# A minibinder against the Emalynvirus head-to-tail stopper

The starting design was an 80-residue minibinder modelled against the head-to-tail stopper of Emalynvirus.

Target sequence: MNVAVRYHKKEFLGLGGPEEYKEVNEVIAVYRDVPREMIPPSGEAILVEDTAYIIAGQLWDLKGHNVTLEVE

Starting design: SRERERILRGIRSAEFREEGDHIILTILWEDPETGRRAIIIFKVPKAVLELPEEELEDFAENFFGPFSDLFEEYIRRRRQ

In silico complex, binder last:
């Protein structure tokens, strides 16, 4: 499986409401040829360049042999 | 889908920039139904370009969602 670690952050730019926002989506790591059984589940942490991220979700694309780990 | 089409209609500008080992897409976006505005940024390592074409297309659809065609067109032009 190809594994991508995706960081997603949304920041609201207005006072008191979501009238304007900045949304950042970053792939912070890509790992190729990862065995399926080695892919950590949601709720566990993954270490990327000395920073720990919590896996909040996974998007599996079995047809494309990839999974995206959505981290926070 | 209707949501995908609505999202694409909101694009006011889309710019690609390369910074070090990364490709950055910045989209200025306005929701056509509500007028809500966003700056939407996608940042990917250039290493993703090493994926085989089919895997790169699947990656782009998953990561960029409705904006995947913008990325794929950029890569095609970059490779010429």
């Amino acid at each position: 499986m190809n594994v991508a670690v995706r960081y997603h952050k949304k920041e609201f730019l207005g006072l008191g409401g979501p009238e304007e926002y900045k949304e950042v989506n970053e792939v912070i790591a890509v790992y190729r040829d990862v065995p399926r059984e080695m892919i950590p589940p949601s709720g566990e942490a993954i270490l990327v360049e000395d920073t720990a991220y919590i896996i909040a979700g996974q998007l599996w694309d079995l047809k494309g042999h990839n999974v995206t780990l959505e981290v926070e | 889908s209707r949501e995908r089409e609505r999202i694409l209609r909101g694009i006011r500008s889309a710019e690609f920039r390369e910074e070090g080992d990364h490709i950055i897409l910045t989209i200025l976006w306005e929701d056509p139904e509500t007028g809500r505005r966003a700056i939407i940024i996608f940042k990917v390592p250039k290493a993703v370009l090493e994926l085989p074409e089919e895997e790169l297309e699947d990656f782009a659809e998953n990561f960029f969602g409705p904006f995947s065609d913008l990325f794929e067109e950029y890569i095609r032009r970059r490779r010429q």

The binder's third strand paired with the target's backbone from Glu19 to Val27. A binder loop rested against target Arg32, and the third helix reached target Asn2, Arg6, Asp61 and Asn66. All structures and binding outcomes here were computed, not measured.

## The paired strand and third helix

The first step combined F42A and E55K. Binder Phe42 had rested on target Asn25, while Glu55 hydrogen-bonded to target Asn2 and formed a salt bridge with Arg32. Under these mutations, predicted binding was far worse, and no reliable pose emerged. A lysine facing an arginine may have been repelled, although the lost ring could also have mattered.

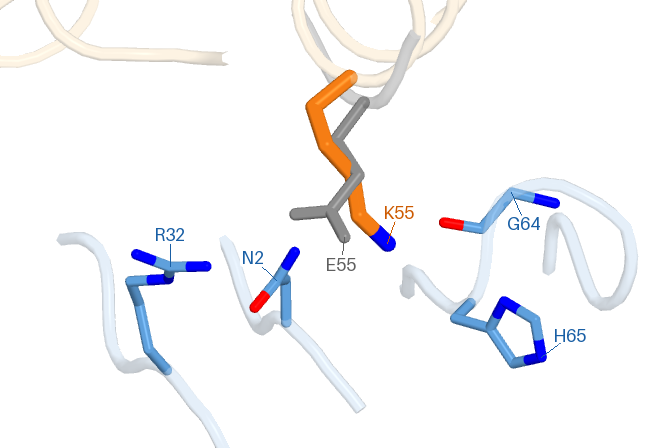
E55K overlaid on the earlier pose near target Asn2 and Arg32, with the old side chain gray, the new one orange and target residues blue. These views use one predicted model apiece and draw its polar contacts as dashes; the discussion ignores those that don't recur across predictions.

Next came I41A and E50Q. Strand residue Ile41 had packed against target Val24; Glu50 had no lasting contact. Computationally, this variant bound less well than the starting design. Ala41 kept the backbone pairing but lost Val24, and Gln50 only grazed target Arg32. Alanine, a poor strand former, may have supported the pairing less well.

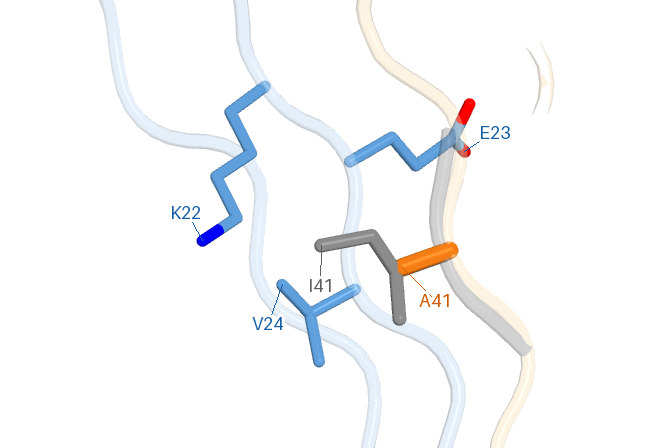
I41A beside target Lys22, Glu23 and Val24.

N62Q lengthened a third-helix residue that had hydrogen-bonded to target Asp61 and Asn66. The variant was predicted to bind about as strongly as the starting design. Gln62 bonded to target Asn66 and Thr68 and touched Leu59, apparently trading one set of polar partners for another.

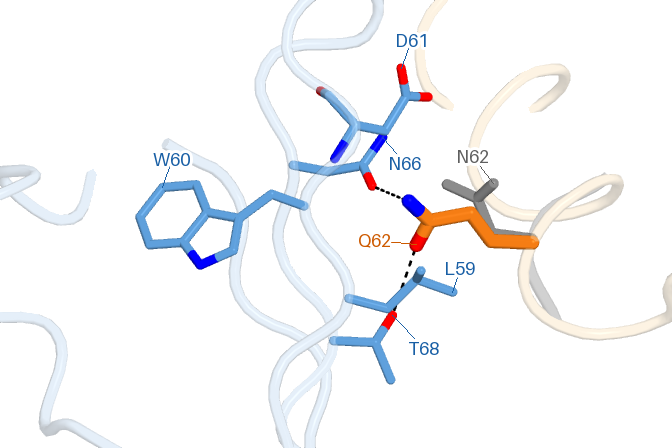
N62Q among target Leu59, Asp61, Asn66 and Thr68.

W29L, in the second strand, came with I41E. Trp29 had brushed target Tyr21, and Ile41 had lain against Val24. Predicted affinity hardly moved. Both side-chain contacts disappeared, but Glu41 kept its backbone bonds and binder Ile40 now met target Glu23. Losing Val24 alone therefore seemed insufficient to explain the alanine variant's decline.

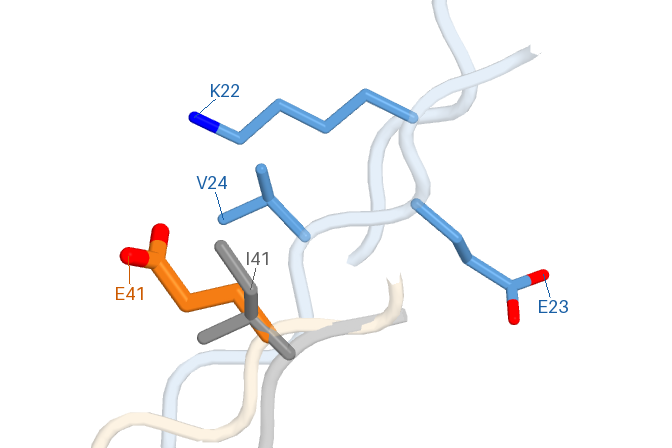
I41E beside target Lys22, Glu23 and Val24.

F42I replaced the ring lying on target Asn25. By the prediction, this made little difference to binding. Ile42 scarcely reached Asn25 and a few nearby contacts lapsed, while binder Phe59 picked up target Val30, and binder Phe63 gained Ala4 and Thr68. That repacking may have compensated.

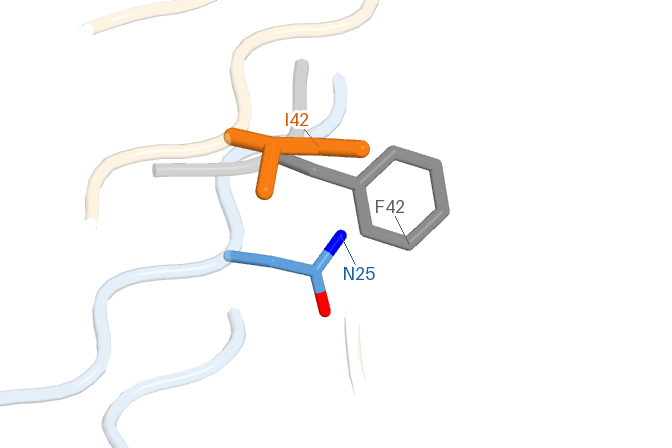
F42I next to target Asn25.

## The beginning of the paired strand

W29G was combined with R37N. Trp29 had lightly touched target Tyr21; Arg37 had formed a salt bridge with target Glu20 and backbone bonds with Glu19 and Tyr21. Modelled binding was essentially unaffected. Gly29 made no lasting contact and Asn37 retained only the Tyr21 pairing, but binder Asp31 gained a hydrogen bond to Tyr21, perhaps offsetting the losses.

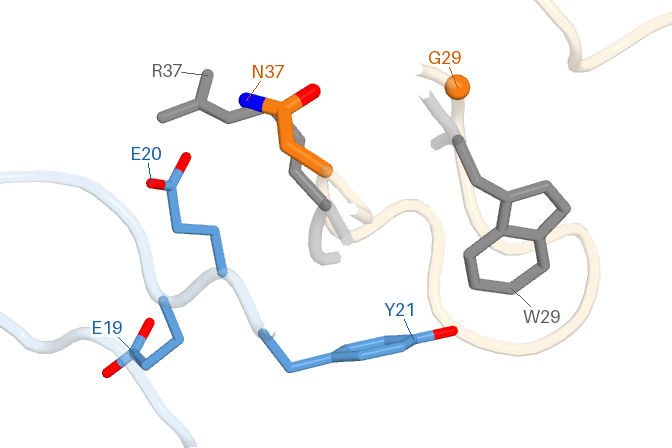
R37N and W29G near target Glu19, Glu20 and Tyr21.

R36N and E61R followed. Binder Arg36 had touched target Pro18, Glu19 and Tyr21, with its charge close to target Lys10. Binder Glu61, in the third helix, had no persistent contact. Computationally, this variant bound more favorably and became the best design so far. Asn36 touched only Glu19, and Arg61 grazed target Asp61. Relief of repulsion from Lys10 was a plausible reason, as was a better charge match near Asp61.

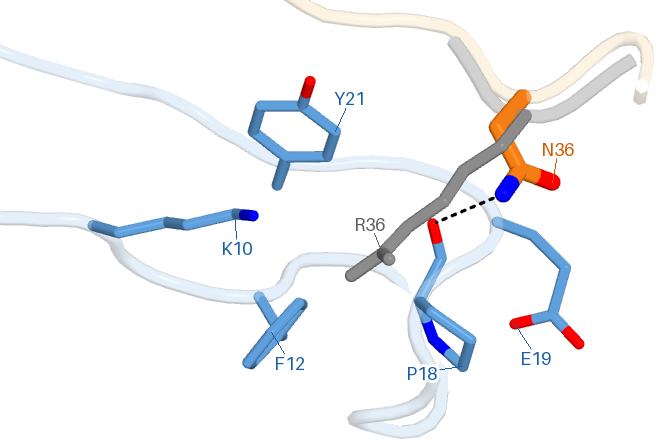
R36N near target Lys10, Pro18, Glu19 and Tyr21.

The next step paired H22Y with R37W. Second-strand His22 had skimmed target Glu26, and Arg37 still held its salt bridge to target Glu20. The variant was predicted to bind far less strongly than the best design so far. Tyr22 skimmed target Glu26 and Val27. Trp37 packed on target Leu13 and Glu20 but lost the bridge and the Glu19 backbone bond. Asn37 had shed both without evident harm, so the added bulk at either position was a likelier cause.

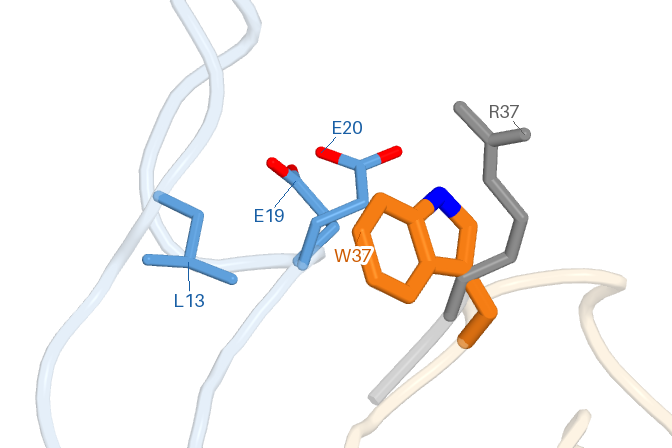
R37W near target Leu13, Glu19 and Glu20.

## Around target Val27 and Arg32

D58L altered a third-helix residue in slight contact with target Gly64 and Asn66. Predicted affinity fell. Leu58 settled against Gly64, but binder Pro52 and Glu55 lost their packing and salt bridge, respectively, with target Arg32. The larger, nonpolar side chain may have nudged the helix aside.

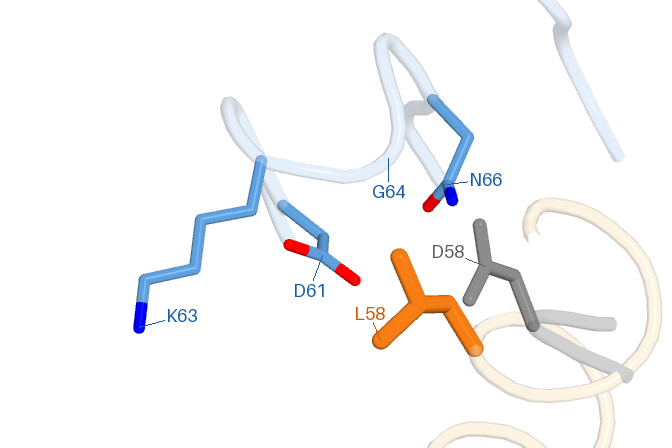
D58L near target Asp61, Lys63, Gly64 and Asn66.

F42L and P45L both lay in the paired strand, where Phe42 had touched target Asn25 and Pro45 target Val27. The prediction was a large loss for binding. Leu42 still met Asn25, while Leu45 shifted to target Ile28 and Ala29. Binder Ile41 lost a backbone bond to Asn25, and Pro52 left target Arg32. Since isoleucine had been tolerated at 42, suspicion fell on removing the proline, which may have shaped the strand's end.

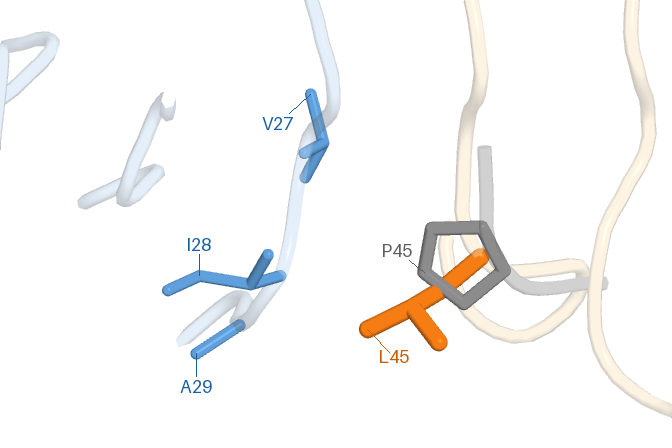
P45L beside target Val27, Ile28 and Ala29.

H22K came with L51F. His22 had only brushed target Glu26, and loop residue Leu51 had leaned on target Arg32. Under this pair, predicted binding was better, and the variant became the best design so far. Binder Lys22 took over the Glu26 salt bridge from binder Lys43 and hydrogen-bonded to the target's Val27 backbone. Phe51 spread across target Asn2, Val30 and Arg32. Either the well-placed charge or the broader packing could have been responsible.

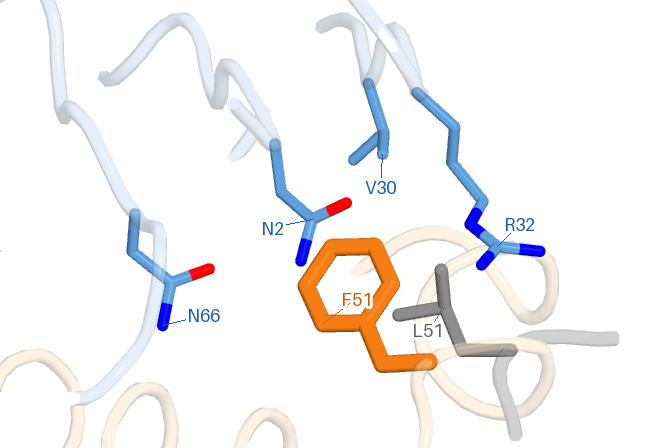
L51F near target Asn2, Val30, Arg32 and Asn66.

E50S was tried with R61Y. Glu50 had made a backbone hydrogen bond with target Arg32, while binder Arg61 now lacked a stable contact. Computationally, the variant bound comparably to the best design so far. Ser50 preserved the bond and Tyr61 found no partner, suggesting that neither side chain contributed much here.

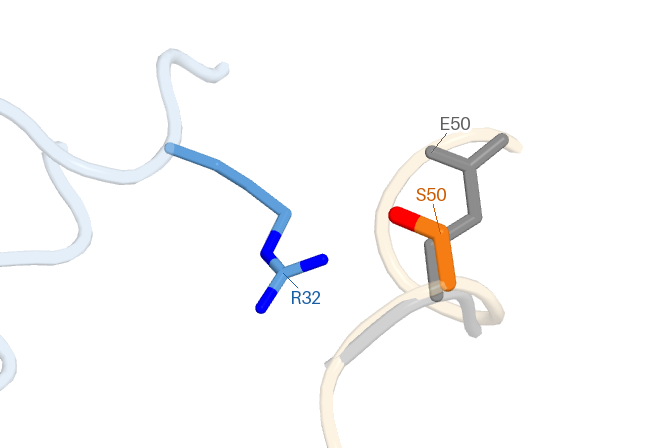
E50S next to target Arg32.

## The middle of the strand and the helix face

K43Q and E54L came next. Lys43 had paired with the backbone of target Asn25 and Val27 and lain against Glu26; third-helix Glu54 had grazed target Lys63. The variant was expected to bind about as strongly as the best design so far. Gln43 kept the same contacts, and Leu54 made no lasting ones. With binder Lys22 serving Glu26, a charge at 43 was probably dispensable.

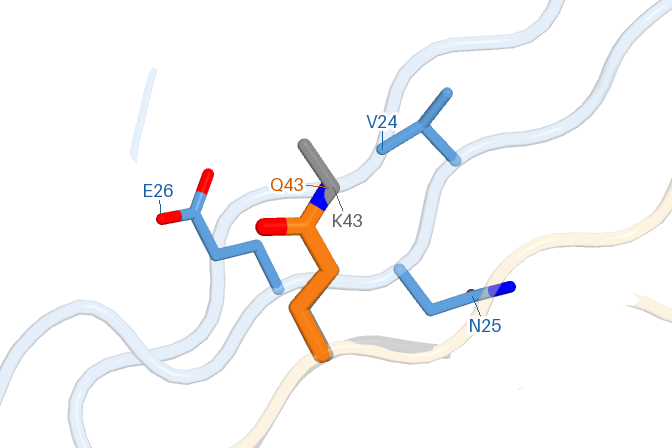
K43Q beside target Val24, Asn25 and Glu26.

I41V shortened the side chain resting on target Val24. Computed affinity stayed about level. Val41 retained both that packing and the backbone pairing, as might be expected of another branched residue well suited to strands.

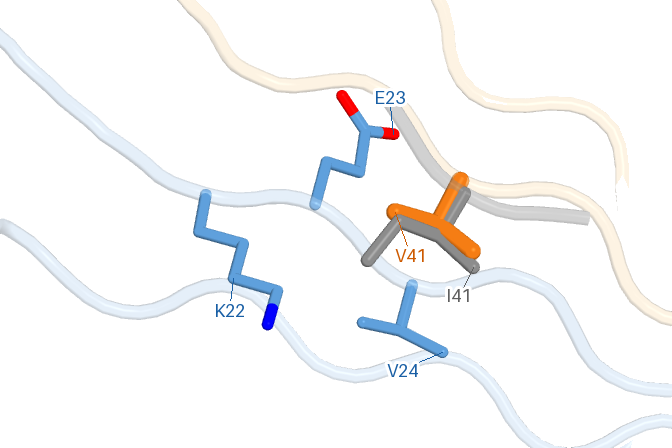
I41V beside target Lys22, Glu23 and Val24.

P52D was combined with F59N. Loop residue Pro52 had been just within reach of target Arg32, and third-helix Phe59 had packed on target Ala4 and Val27. The modelled result was a loss for binding. Asp52 found no partner, and Asn59 only brushed target Asn2 and Asn66. New polar contacts from binder Glu55 and Asn62 apparently could not make up for uncovering the nonpolar patch, though losing the proline may also have hurt.

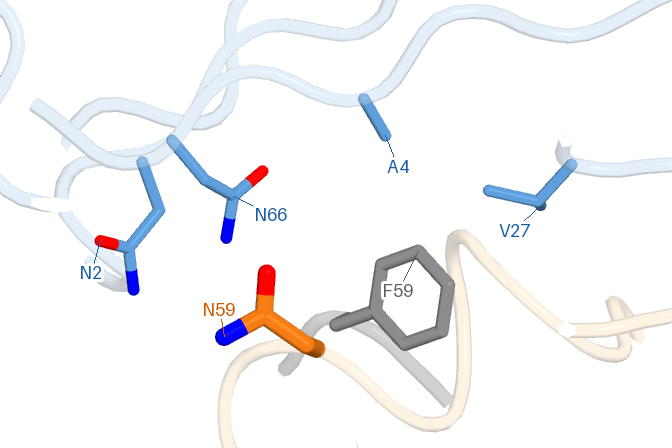
F59N near target Asn2, Ala4, Val27 and Asn66.

F63Q changed a third-helix ring that had lain across target Arg6, Asn25, Glu26 and Val27. Under F63Q, predicted binding was better, and the mutation was kept. Gln63 hydrogen-bonded to target Arg6 and Thr68 while still touching Val27. Binder Glu55 and Arg61 formed salt bridges with target Arg32 and Asp61, respectively, although Phe51 lost target Asn2. This largely polar site probably suited an amide better than a ring.

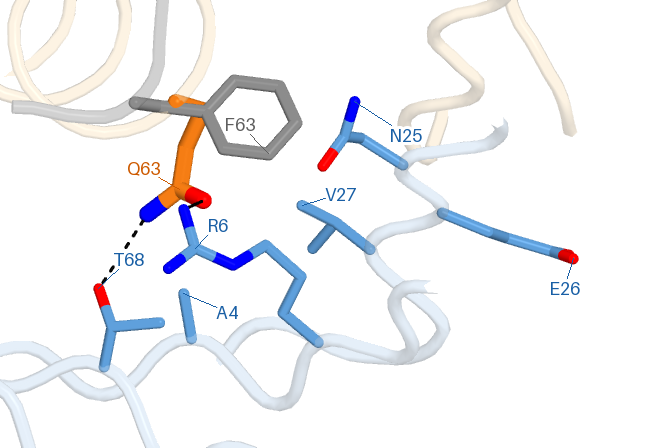
F63Q among target Ala4, Arg6, Asn25, Glu26, Val27 and Thr68.

## The whole interface

The best design overall carried H22K, R36N, L51F, E61R and F63Q. It had a confidently modelled interface and was predicted to bind far better than the starting design.

Final design: SRERERILRGIRSAEFREEGDKIILTILWEDPETGNRAIIIFKVPKAVLEFPEEELEDFARNQFGPFSDLFEEYIRRRRQ

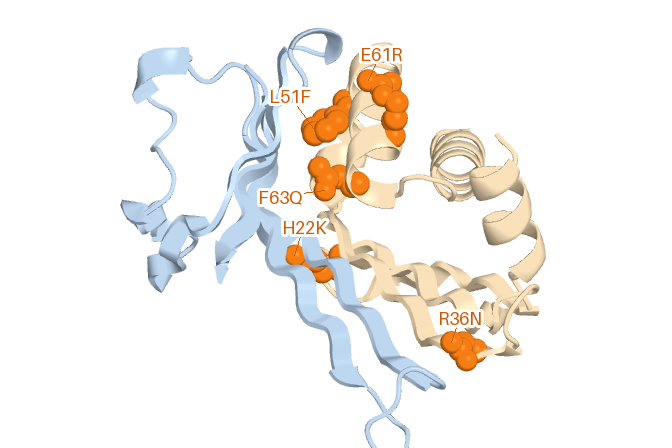
The final complex, with the target pale blue, the binder pale orange and side chains that differ from the start as orange spheres.

The predictions favored a binder whose residues 37, 39, 41 and 43 paired with the target backbone from Glu19 to Val27, with some latitude in their side chains. Nonpolar residues at binder 45, 51 and 59 (proline and two phenylalanines) covered target Val27 and Val30. Around them, the favored design placed a positive charge at 22 for target Glu26, a negative charge at 55 for Arg32, and amides at 62 and 63 for Asn66, Arg6 and Thr68. A neutral residue at 36 avoided repelling target Lys10.

The predictions disfavored leucine at binder 58. Lysine at 55, alanine at 41 or 42, aromatic bulk at 22 or 37, and replacing Pro45, Pro52 or Phe59 also looked risky, though each was seen only alongside another mutation. Of the retained mutations, only F63Q was tested alone.